What changes predicted binding to a bacterial flavin reductase

Target, flavin reductase: MNDTAADPSAGDGTGTDPIDPGEFRRVLGHFPTGVTVVTGVGPDGHVGMAIGSFASVSLDPPLVMFCPGRTSTSWQAIRQGGRFCVNVLGADQKHVCDIFARSGEDKFAGVTVRTEATGAPVIEGSLAWIDCDIHAVFDGGDHEIVVGRVRALGTDDTAGGAGPLLFYKGGYGTFREL

Starting binder: MDPSFNIYVPVPVDPDNDLSLFGSKLESRAYELRAEARRQGVTNVTILILESDDPDDEAAAEAQLDELEAYLR

In silico complex, binder last:
Amino acid sequence: MNDTAADPSAGDGTGTDPIDPGEFRRVLGHFPTGVTVVTGVGPDGHVGMAIGSFASVSLDPPLVMFCPGRTSTSWQAIRQGGRFCVNVLGADQKHVCDIFARSGEDKFAGVTVRTEATGAPVIEGSLAWIDCDIHAVFDGGDHEIVVGRVRALGTDDTAGGAGPLLFYKGGYGTFREL
Amino acid sequence: MDPSFNIYVPVPVDPDNDLSLFGSKLESRAYELRAEARRQGVTNVTILILESDDPDDEAAAEAQLDELEAYLR
Repeated sequence: MNDTAADPSAGDGTGTDPIDPGEFRRVLGHFPTGVTVVTGVGPDGHVGMAIGSFASVSLDPPLVMFCPGRTSTSWQAIRQGGRFCVNVLGADQKHVCDIFARSGEDKFAGVTVRTEATGAPVIEGSLAWIDCDIHAVFDGGDHEIVVGRVRALGTDDTAGGAGPLLFYKGGYGTFREL
Repeated sequence: MDPSFNIYVPVPVDPDNDLSLFGSKLESRAYELRAEARRQGVTNVTILILESDDPDDEAAAEAQLDELEAYLR
């Protein structure tokens, strides 16, 4: 009745071996990412969430992507709105990341925003902003793969010279030129 | 009598935190110490994931890892 029998996944080369989620994350942590906050306007106002899975996709057409979790209500709200902004965080904005990495109401209370092309909030102090329409959404297992068509983008002249906020092996840091 | 180490690693689970795909500091340390333990022939190290963002769970995990690290060297 309770069939929780361990799969004796002895690595037989068939591709059926389970990958331990902790080992997956440990290995993946060796690939440093930037830290972004993806913002939008949902049915109840401004929404946003912390995203490390941001990447460039195409120059022509101009496409980017990110991978939100399926259970994020912030993502569900962004999807309904159809537009979003990717806010690239600076090293002095870890506190902004912390705000948006937690579900909850009124995340924008401690954050100053403006708008550019799509109406999605652009977070003051961000190094760069990338305003998008949702172009396509693909299955990504427990996440989705969201492709954005870039409508406008820029850098923020008021951003400090602190460099980018980076995420590496579960820790935060910044860029140092070799 | 070889000791057993059961390391309860809190993992903050929040749908709005995509960075968790890339691990946490405590997870990274726990798995590195288990790998070191195995190189020394210490195999009684179990990592147990606890869904939590409680600072007390974090502190308890750090203490358990400190104990394992001290045992290894």

Nothing here was tested at the bench: all structures and effects on binding are a model's predictions.

Design 1. The starting binder is the first incumbent, the design to beat. Its loop residue Phe22 rests against target Thr33, Gly52, Ser53 and Phe167. What does the replacement Phe22→Arg do? Result: Predicted affinity rises, and this becomes the incumbent. Arg22 keeps target Thr33 and Phe167, adds Leu28 and hydrogen-bonds to the Phe31 backbone. A long, flexible chain probably reaches parts of this patch that a rigid ring cannot.

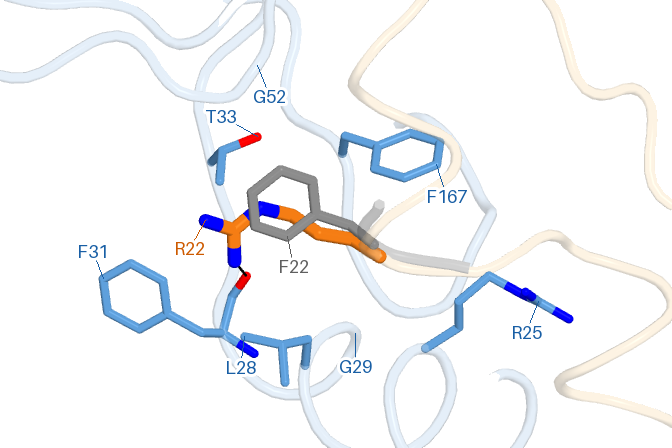
Phe22→Arg near target Leu28, Phe31, Thr33 and Phe167, with the old side chain gray, the new one orange and target residues blue. These views use one predicted model apiece and draw its polar contacts as dashes; some don't hold up in repeat predictions, and the text doesn't count them.

Design 2. Binder Arg22 meets target Leu28, Phe31, Thr33 and Phe167. How does Arg22→Leu compare? Result: It is a poorer predicted binder, so arginine stays. Leu22 only grazes target Arg25 and Phe167. Being hydrophobic is apparently not enough when the chain is short and branched.

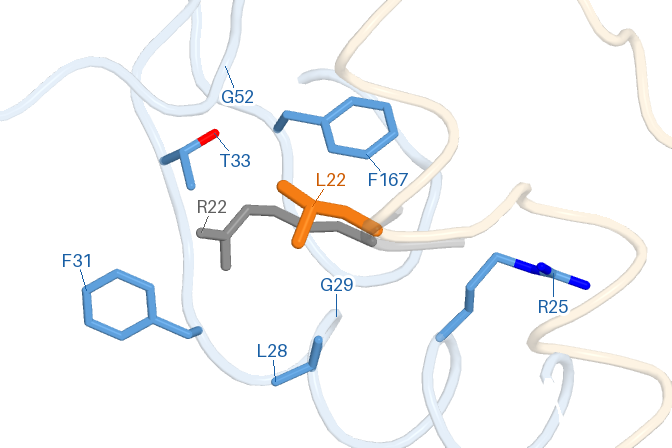
Arg22→Leu near target Arg25, Leu28, Thr33 and Phe167.

Design 3. Binder Asp18 lies against target Ile51 and hydrogen-bonds to Ala50, Gly52 and Ser53, while binder Ser24 brushes target Lys169 and Gly170. What follows from Asp18→Gly/Ser24→Asn? Result: Computed binding goes up, and both replacements are kept. Gly18 makes backbone hydrogen bonds with target Ala50 and Gly52, and binder Asn17 gains one with target Ala101. Asn24 hardly touches the target. Glycine may let the loop settle closer, though neither replacement is tested alone.

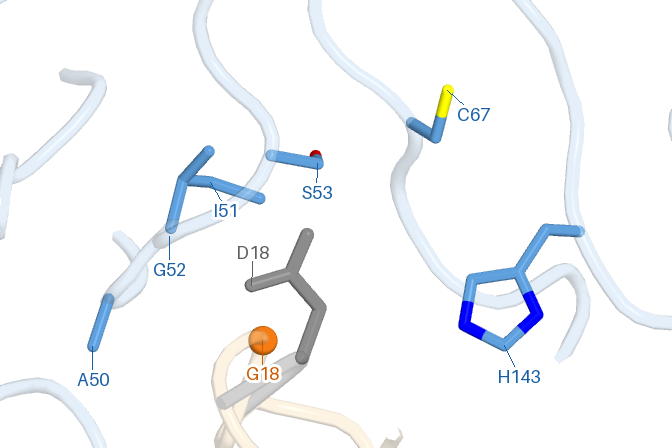
Asp18→Gly near target Ala50, Ile51, Gly52 and Ser53.

Design 4. Binder Gly23 skims target Arg25, Phe167 and Gly170, and binder Asn24 skims Gly170. What is the effect of Gly23→Ala/Asn24→His? Result: The pair is predicted to diminish binding and is dropped. Both new residues hydrogen-bond to target Arg25, and Ala23 also to Gly170, but binder Glu27 loses packing with target Arg25 and binder Glu32 loses its salt bridge to target Arg26. The new bonds may come at the expense of the neighboring helix.

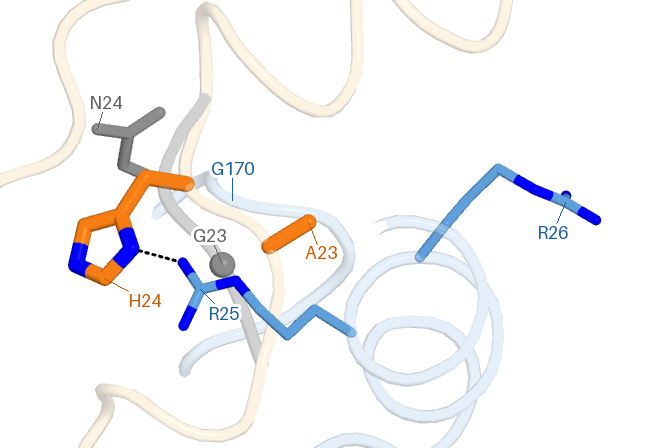
Gly23→Ala/Asn24→His near target Arg25, Arg26 and Gly170.

Design 5. Binder Gly18 pairs its backbone with target Ala50 and Gly52, as binder Lys25 does with target Gly170. How does Gly18→Asp/Lys25→Gln fare? Result: Predicted affinity falls, and the incumbent stands. Asp18 hydrogen-bonds to target Ser53 and His143, and Gln25 still touches Gly170, but the backbone bonds to target Gly52, Gly170 and Ala101 disappear. Those bonds may be worth more than the side-chain gains, though either replacement could be responsible.

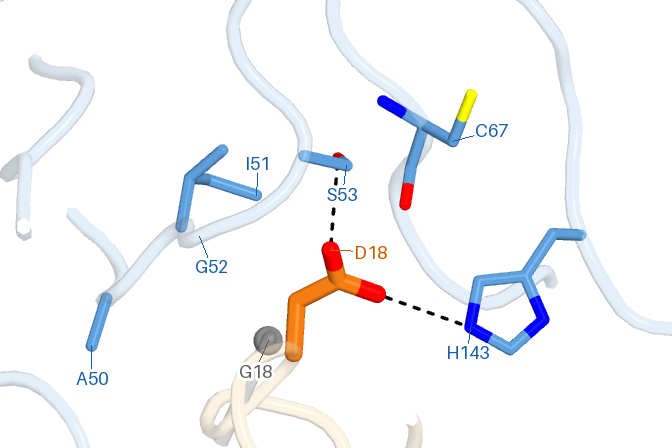
Gly18→Asp near target Ala50, Gly52, Ser53 and His143.

Design 6. Binder Asn24 has glancing contact with target Gly170, and Glu32, in the binder's first helix, forms a salt bridge with target Arg26. What happens with Asn24→Arg/Glu32→Pro? Result: The design is far less likely to bind, by the model, and is discarded. No reliable bound arrangement emerges. Proline could disrupt the helix and cannot form the salt bridge, but this pair does not separate its effect from the arginine's.

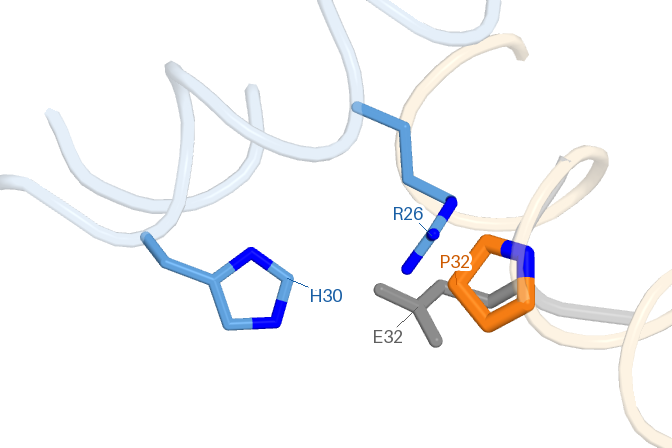
Glu32→Pro near target Arg26 and His30, with the variant overlaid on the earlier design's pose.

Design 7. Binder Asn24 again starts at the edge of target Gly170. What does Asn24→Arg do alone? Result: Computed binding goes down sharply, again with no dependable placement, so asparagine stays. Arginine here is enough to cause a large loss without the proline. The faint original contact does not explain why, though added bulk or positive charge may be to blame.

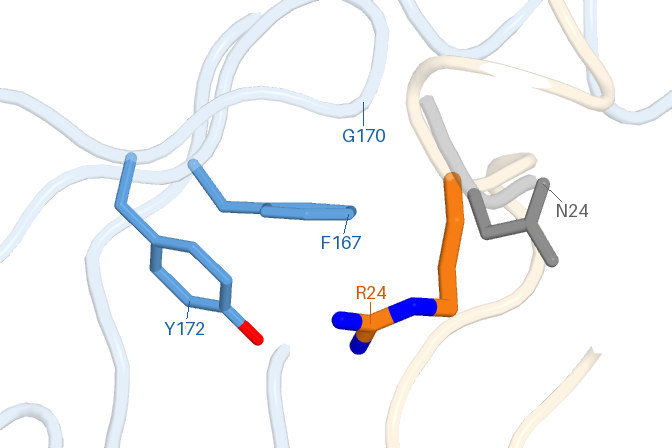
Asn24→Arg near target Phe167, Gly170 and Tyr172.

Design 8. Binder Ser20 just reaches target Arg25, while binder Arg22 contacts target Leu28, Gly29, Phe31, Thr33 and Phe167. Where does Ser20→Tyr/Arg22→Met lead? Result: The pair is predicted to boost binding and becomes the incumbent. Tyr20 lies against target Arg25 and hydrogen-bonds to it. Met22 nestles among target Leu28, Phe31, Thr33 and Phe167 and makes a backbone bond with Gly29. Methionine plausibly offers reach without bringing charge to a largely nonpolar patch, though tyrosine may share the credit.

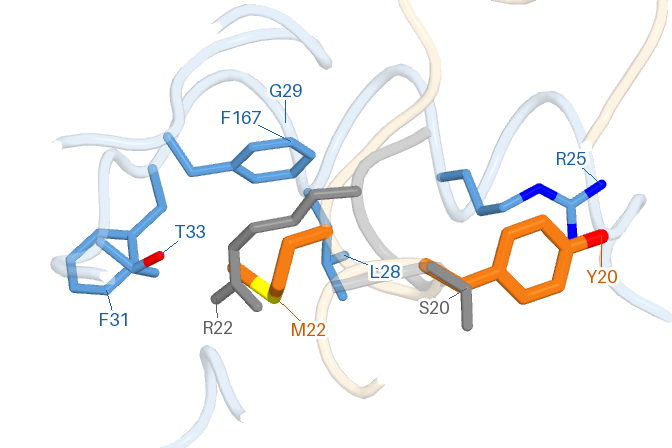
Ser20→Tyr/Arg22→Met near target Arg25, Leu28, Phe31, Thr33 and Phe167.

Design 9. Neither Ala35, in the binder's first helix, nor its loop residue Asp53 holds a steady target contact in the incumbent. What comes of Ala35→Asn/Asp53→Leu? Result: This is a better predicted binder, and both replacements carry forward. Asn35 hydrogen-bonds to target Glu23, while Leu53 only brushes target Arg102. The added polar contact is a plausible cause, but it is not isolated.

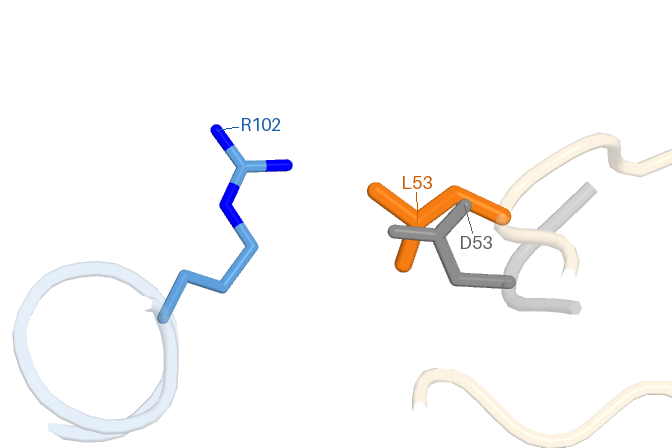
Asp53→Leu near target Arg102.

Design 10. Binder Glu27, in the first helix, forms a salt bridge with target Arg25. What does Glu27→Asp do? Result: Predicted affinity falls steeply, so glutamate stays. The salt bridge survives, but binder Met22 loses its backbone bond to target Gly29 and its packing with Thr33, and binder Tyr31 loses target Glu23. Holding the bridge with a chain one carbon shorter may pull the binder out of position.

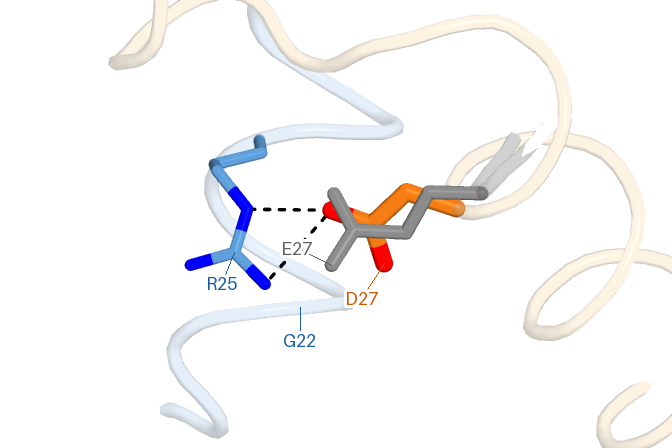
Glu27→Asp near target Gly22 and Arg25.

Design 11. Binder Met22 sits among target Leu28, Phe31, Thr33 and Phe167, with a backbone bond to Gly29. How does Met22→Arg compare? Result: Computed binding goes down, and methionine remains. Arg22 touches much the same patch and hydrogen-bonds to the target's Phe31 backbone, but lacks the Gly29 bond and the packing against Phe31. This single replacement shows that the model prefers methionine, probably for being both long and nonpolar.

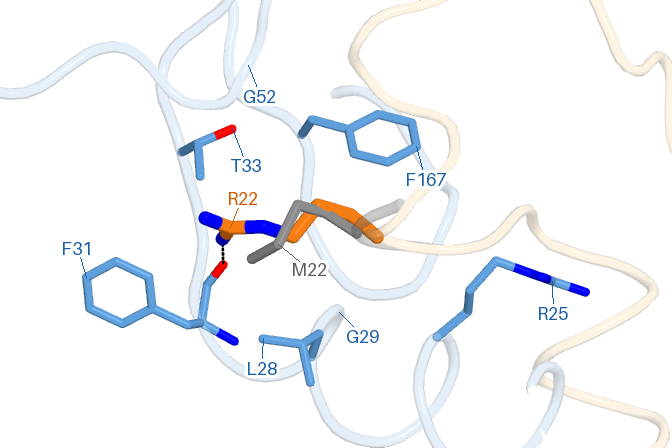
Met22→Arg near target Leu28, Gly29, Phe31, Thr33 and Phe167.

Design 12. Binder Glu27 pairs with target Arg25, and binder Glu32 now only grazes target Arg26. What is the effect of Glu27→Lys/Glu32→Leu? Result: The variant is much less likely to bind, by the model, and is set aside. It cannot be placed with confidence. Removing two acids and adding a positive charge opposite two arginines probably brings repulsion, though each replacement's share is unknown.

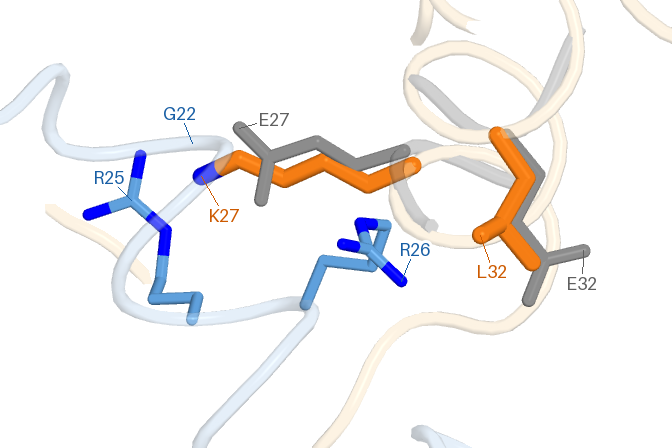
Glu27→Lys/Glu32→Leu near target Arg25 and Arg26, with the variant overlaid on the earlier design's pose.

Design 13. Binder Glu27 bridges to target Arg25, and its neighbor Ser28 rests on target Arg26. How does Glu27→Asp/Ser28→Asn fare? Result: It is a far poorer predicted binder and is not kept. Asp27 holds the bridge, Asn28 makes only faint contacts, and binder Met22 and Tyr31 again lose some of their grip. The aspartate could account for this, given its large effect alone in design 10.

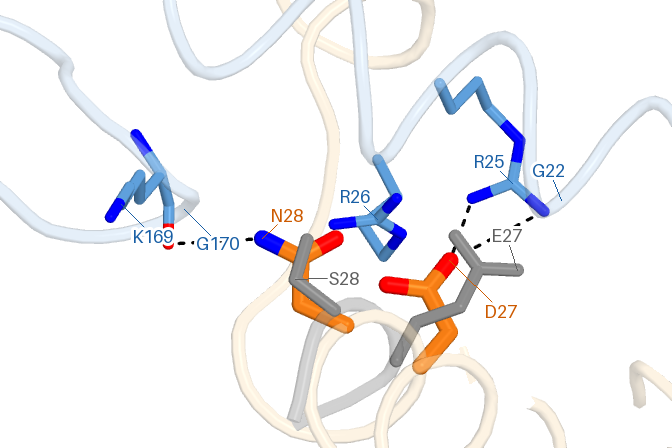
Glu27→Asp/Ser28→Asn near target Arg25, Arg26, Lys169 and Gly170.

Design 14. Lys25, early in the binder's first helix, lies against target Gly170. What follows from Lys25→Ala? Result: The replacement is predicted to diminish binding, so lysine stays. Ala25 still touches Gly170, but binder Met22 loses target Thr33 and the backbone bond to Gly29. Lysine may help position the preceding loop, although the local contact does not show how.

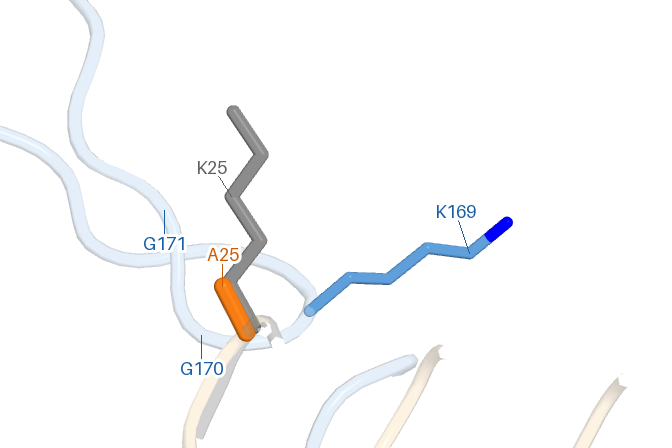
Lys25→Ala near target Lys169, Gly170 and Gly171.

Design 15. Binder Met22 occupies the patch of target Leu28, Phe31, Thr33 and Phe167, and binder Glu27 pairs with target Arg25. What happens with Met22→Arg/Glu27→Asp? Result: Computed binding goes down a long way, leaving the incumbent in place. The salt bridge persists, but Arg22 retains only target Thr33 and Phe167, and binder Tyr31 loses target Asp20 and Glu23. Each replacement lowers predicted binding alone, and neither appears to compensate for the other.

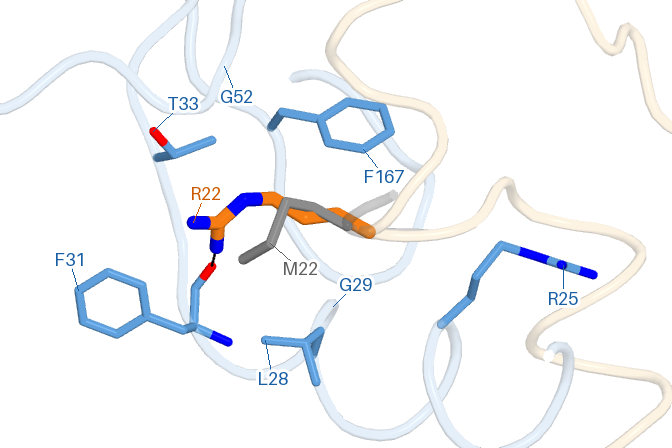
Met22→Arg near target Leu28, Phe31, Thr33 and Phe167.

Design 16. Asn6, in the binder's first strand, has no lasting target contact, while binder Ser28 leans on target Arg26. What does Asn6→Glu/Ser28→Asn do? Result: Predicted affinity is essentially unchanged, and the incumbent stays. Glu6 makes no steady contact either. Asn28 keeps target Arg26 and adds a hydrogen bond to the Lys169 backbone. Both positions seem to tolerate these replacements, which fits with Asp27 driving the loss in design 13.

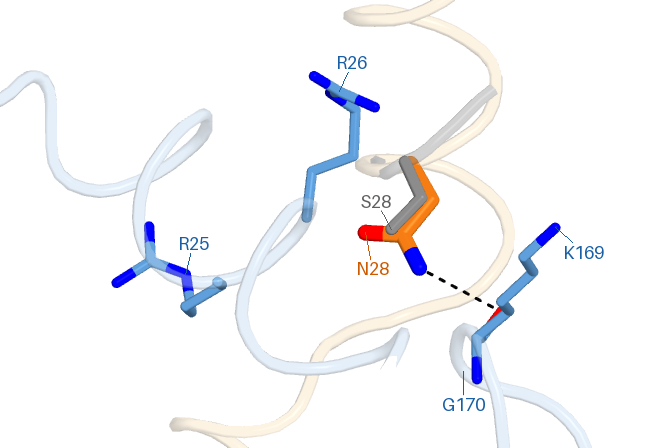
Ser28→Asn near target Arg26 and Lys169.

Design 17. Binder Asp16 forms a salt bridge with target Lys107, hydrogen-bonds to Ala50, Ser72 and Ser74, and touches Met49 and Ser103. Binder Leu53 skims target Arg102. Where does Asp16→Asn/Leu53→Ile lead? Result: Predicted affinity falls markedly, and neither replacement is kept. Asn16 hydrogen-bonds to target Ser72, Thr73, Ser74 and Ser103 but loses Lys107, Met49 and Ala50. Binder Asn17 and Met22 lose backbone bonds too, and Ile53 has no steady contact. The missing charge is the likelier cause, though it is not tested alone.

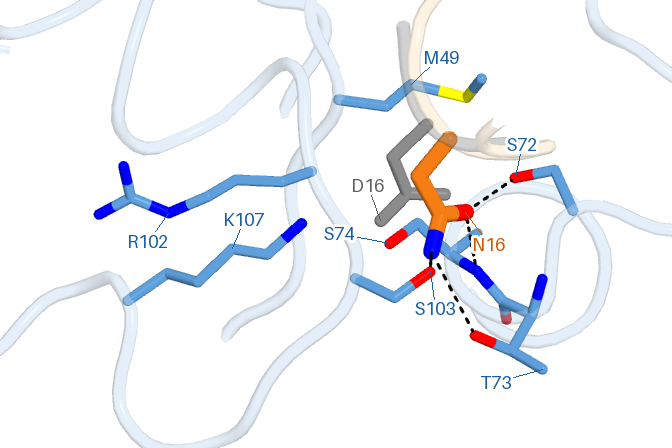
Asp16→Asn near target Met49, Ser72, Thr73, Ser74, Ser103 and Lys107.

Design 18. Binder Met22 lies against target Leu28, Phe31, Thr33 and Phe167, and binder Leu53 is at the edge of target Arg102. How does Met22→Gly/Leu53→Asp compare? Result: This design is less likely to bind, by the model, and is dropped. Asp53 gains a salt bridge with target Arg102, but Gly22 makes only fleeting contacts. The peripheral bridge probably cannot make up for leaving the nonpolar patch empty.

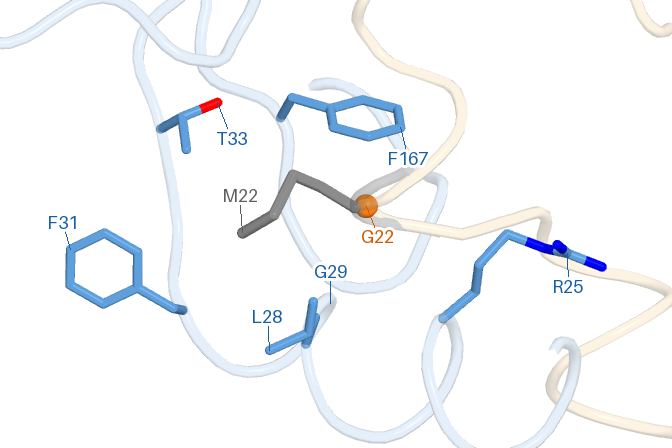
Met22→Gly near target Leu28, Gly29, Phe31, Thr33 and Phe167.

The best overall is design 9, a far better predicted binder than the start, with a confidently modelled interface. It carries Asp18→Gly/Ser20→Tyr/Phe22→Met/Ser24→Asn/Ala35→Asn/Asp53→Leu.

Final binder: MDPSFNIYVPVPVDPDNGLYLMGNKLESRAYELRNEARRQGVTNVTILILESLDPDDEAAAEAQLDELEAYLR

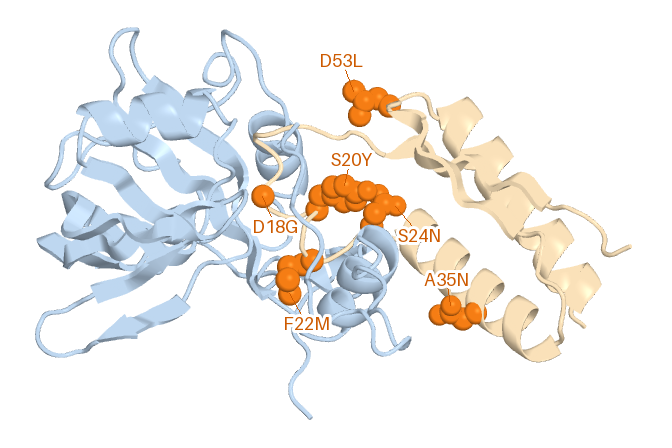
The whole final complex, with the target pale blue, the binder pale orange and side chains that differ from the start as orange spheres.

Against this target, the predictions favor a close-fitting binder loop followed by a helix with polar contacts. In the loop, Asp16 supplies a negative charge for target Lys107, and Asn17 and Gly18 bond through their backbones to target Ala101, Ala50 and Gly52. Binder Leu19, never varied, provides nonpolar contact with target Val35, Phe167 and Tyr172. Binder position 22 does best with a long, flexible, nonpolar chain, methionine, against target Leu28, Phe31, Thr33 and Phe167.

In the binder's helix, the predictions favor lysine at 25 and the full length of glutamate at 27, opposite target Arg25, which binder Tyr20 also engages. Binder Tyr31, Arg34 and Asn35 give polar partners to target Asp20 and Glu23. The benefits of Gly18, Tyr20 and Asn35 are seen only in paired replacements.

The clearest things to avoid in the binder are arginine at 24, aspartate at 27, alanine at 25 and a short, branched chain at 22. Paired replacements also argue against a neutral residue at 16 and a positive one at 27. Throughout, an extra hydrogen bond or salt bridge does little for predicted binding when contacts elsewhere loosen.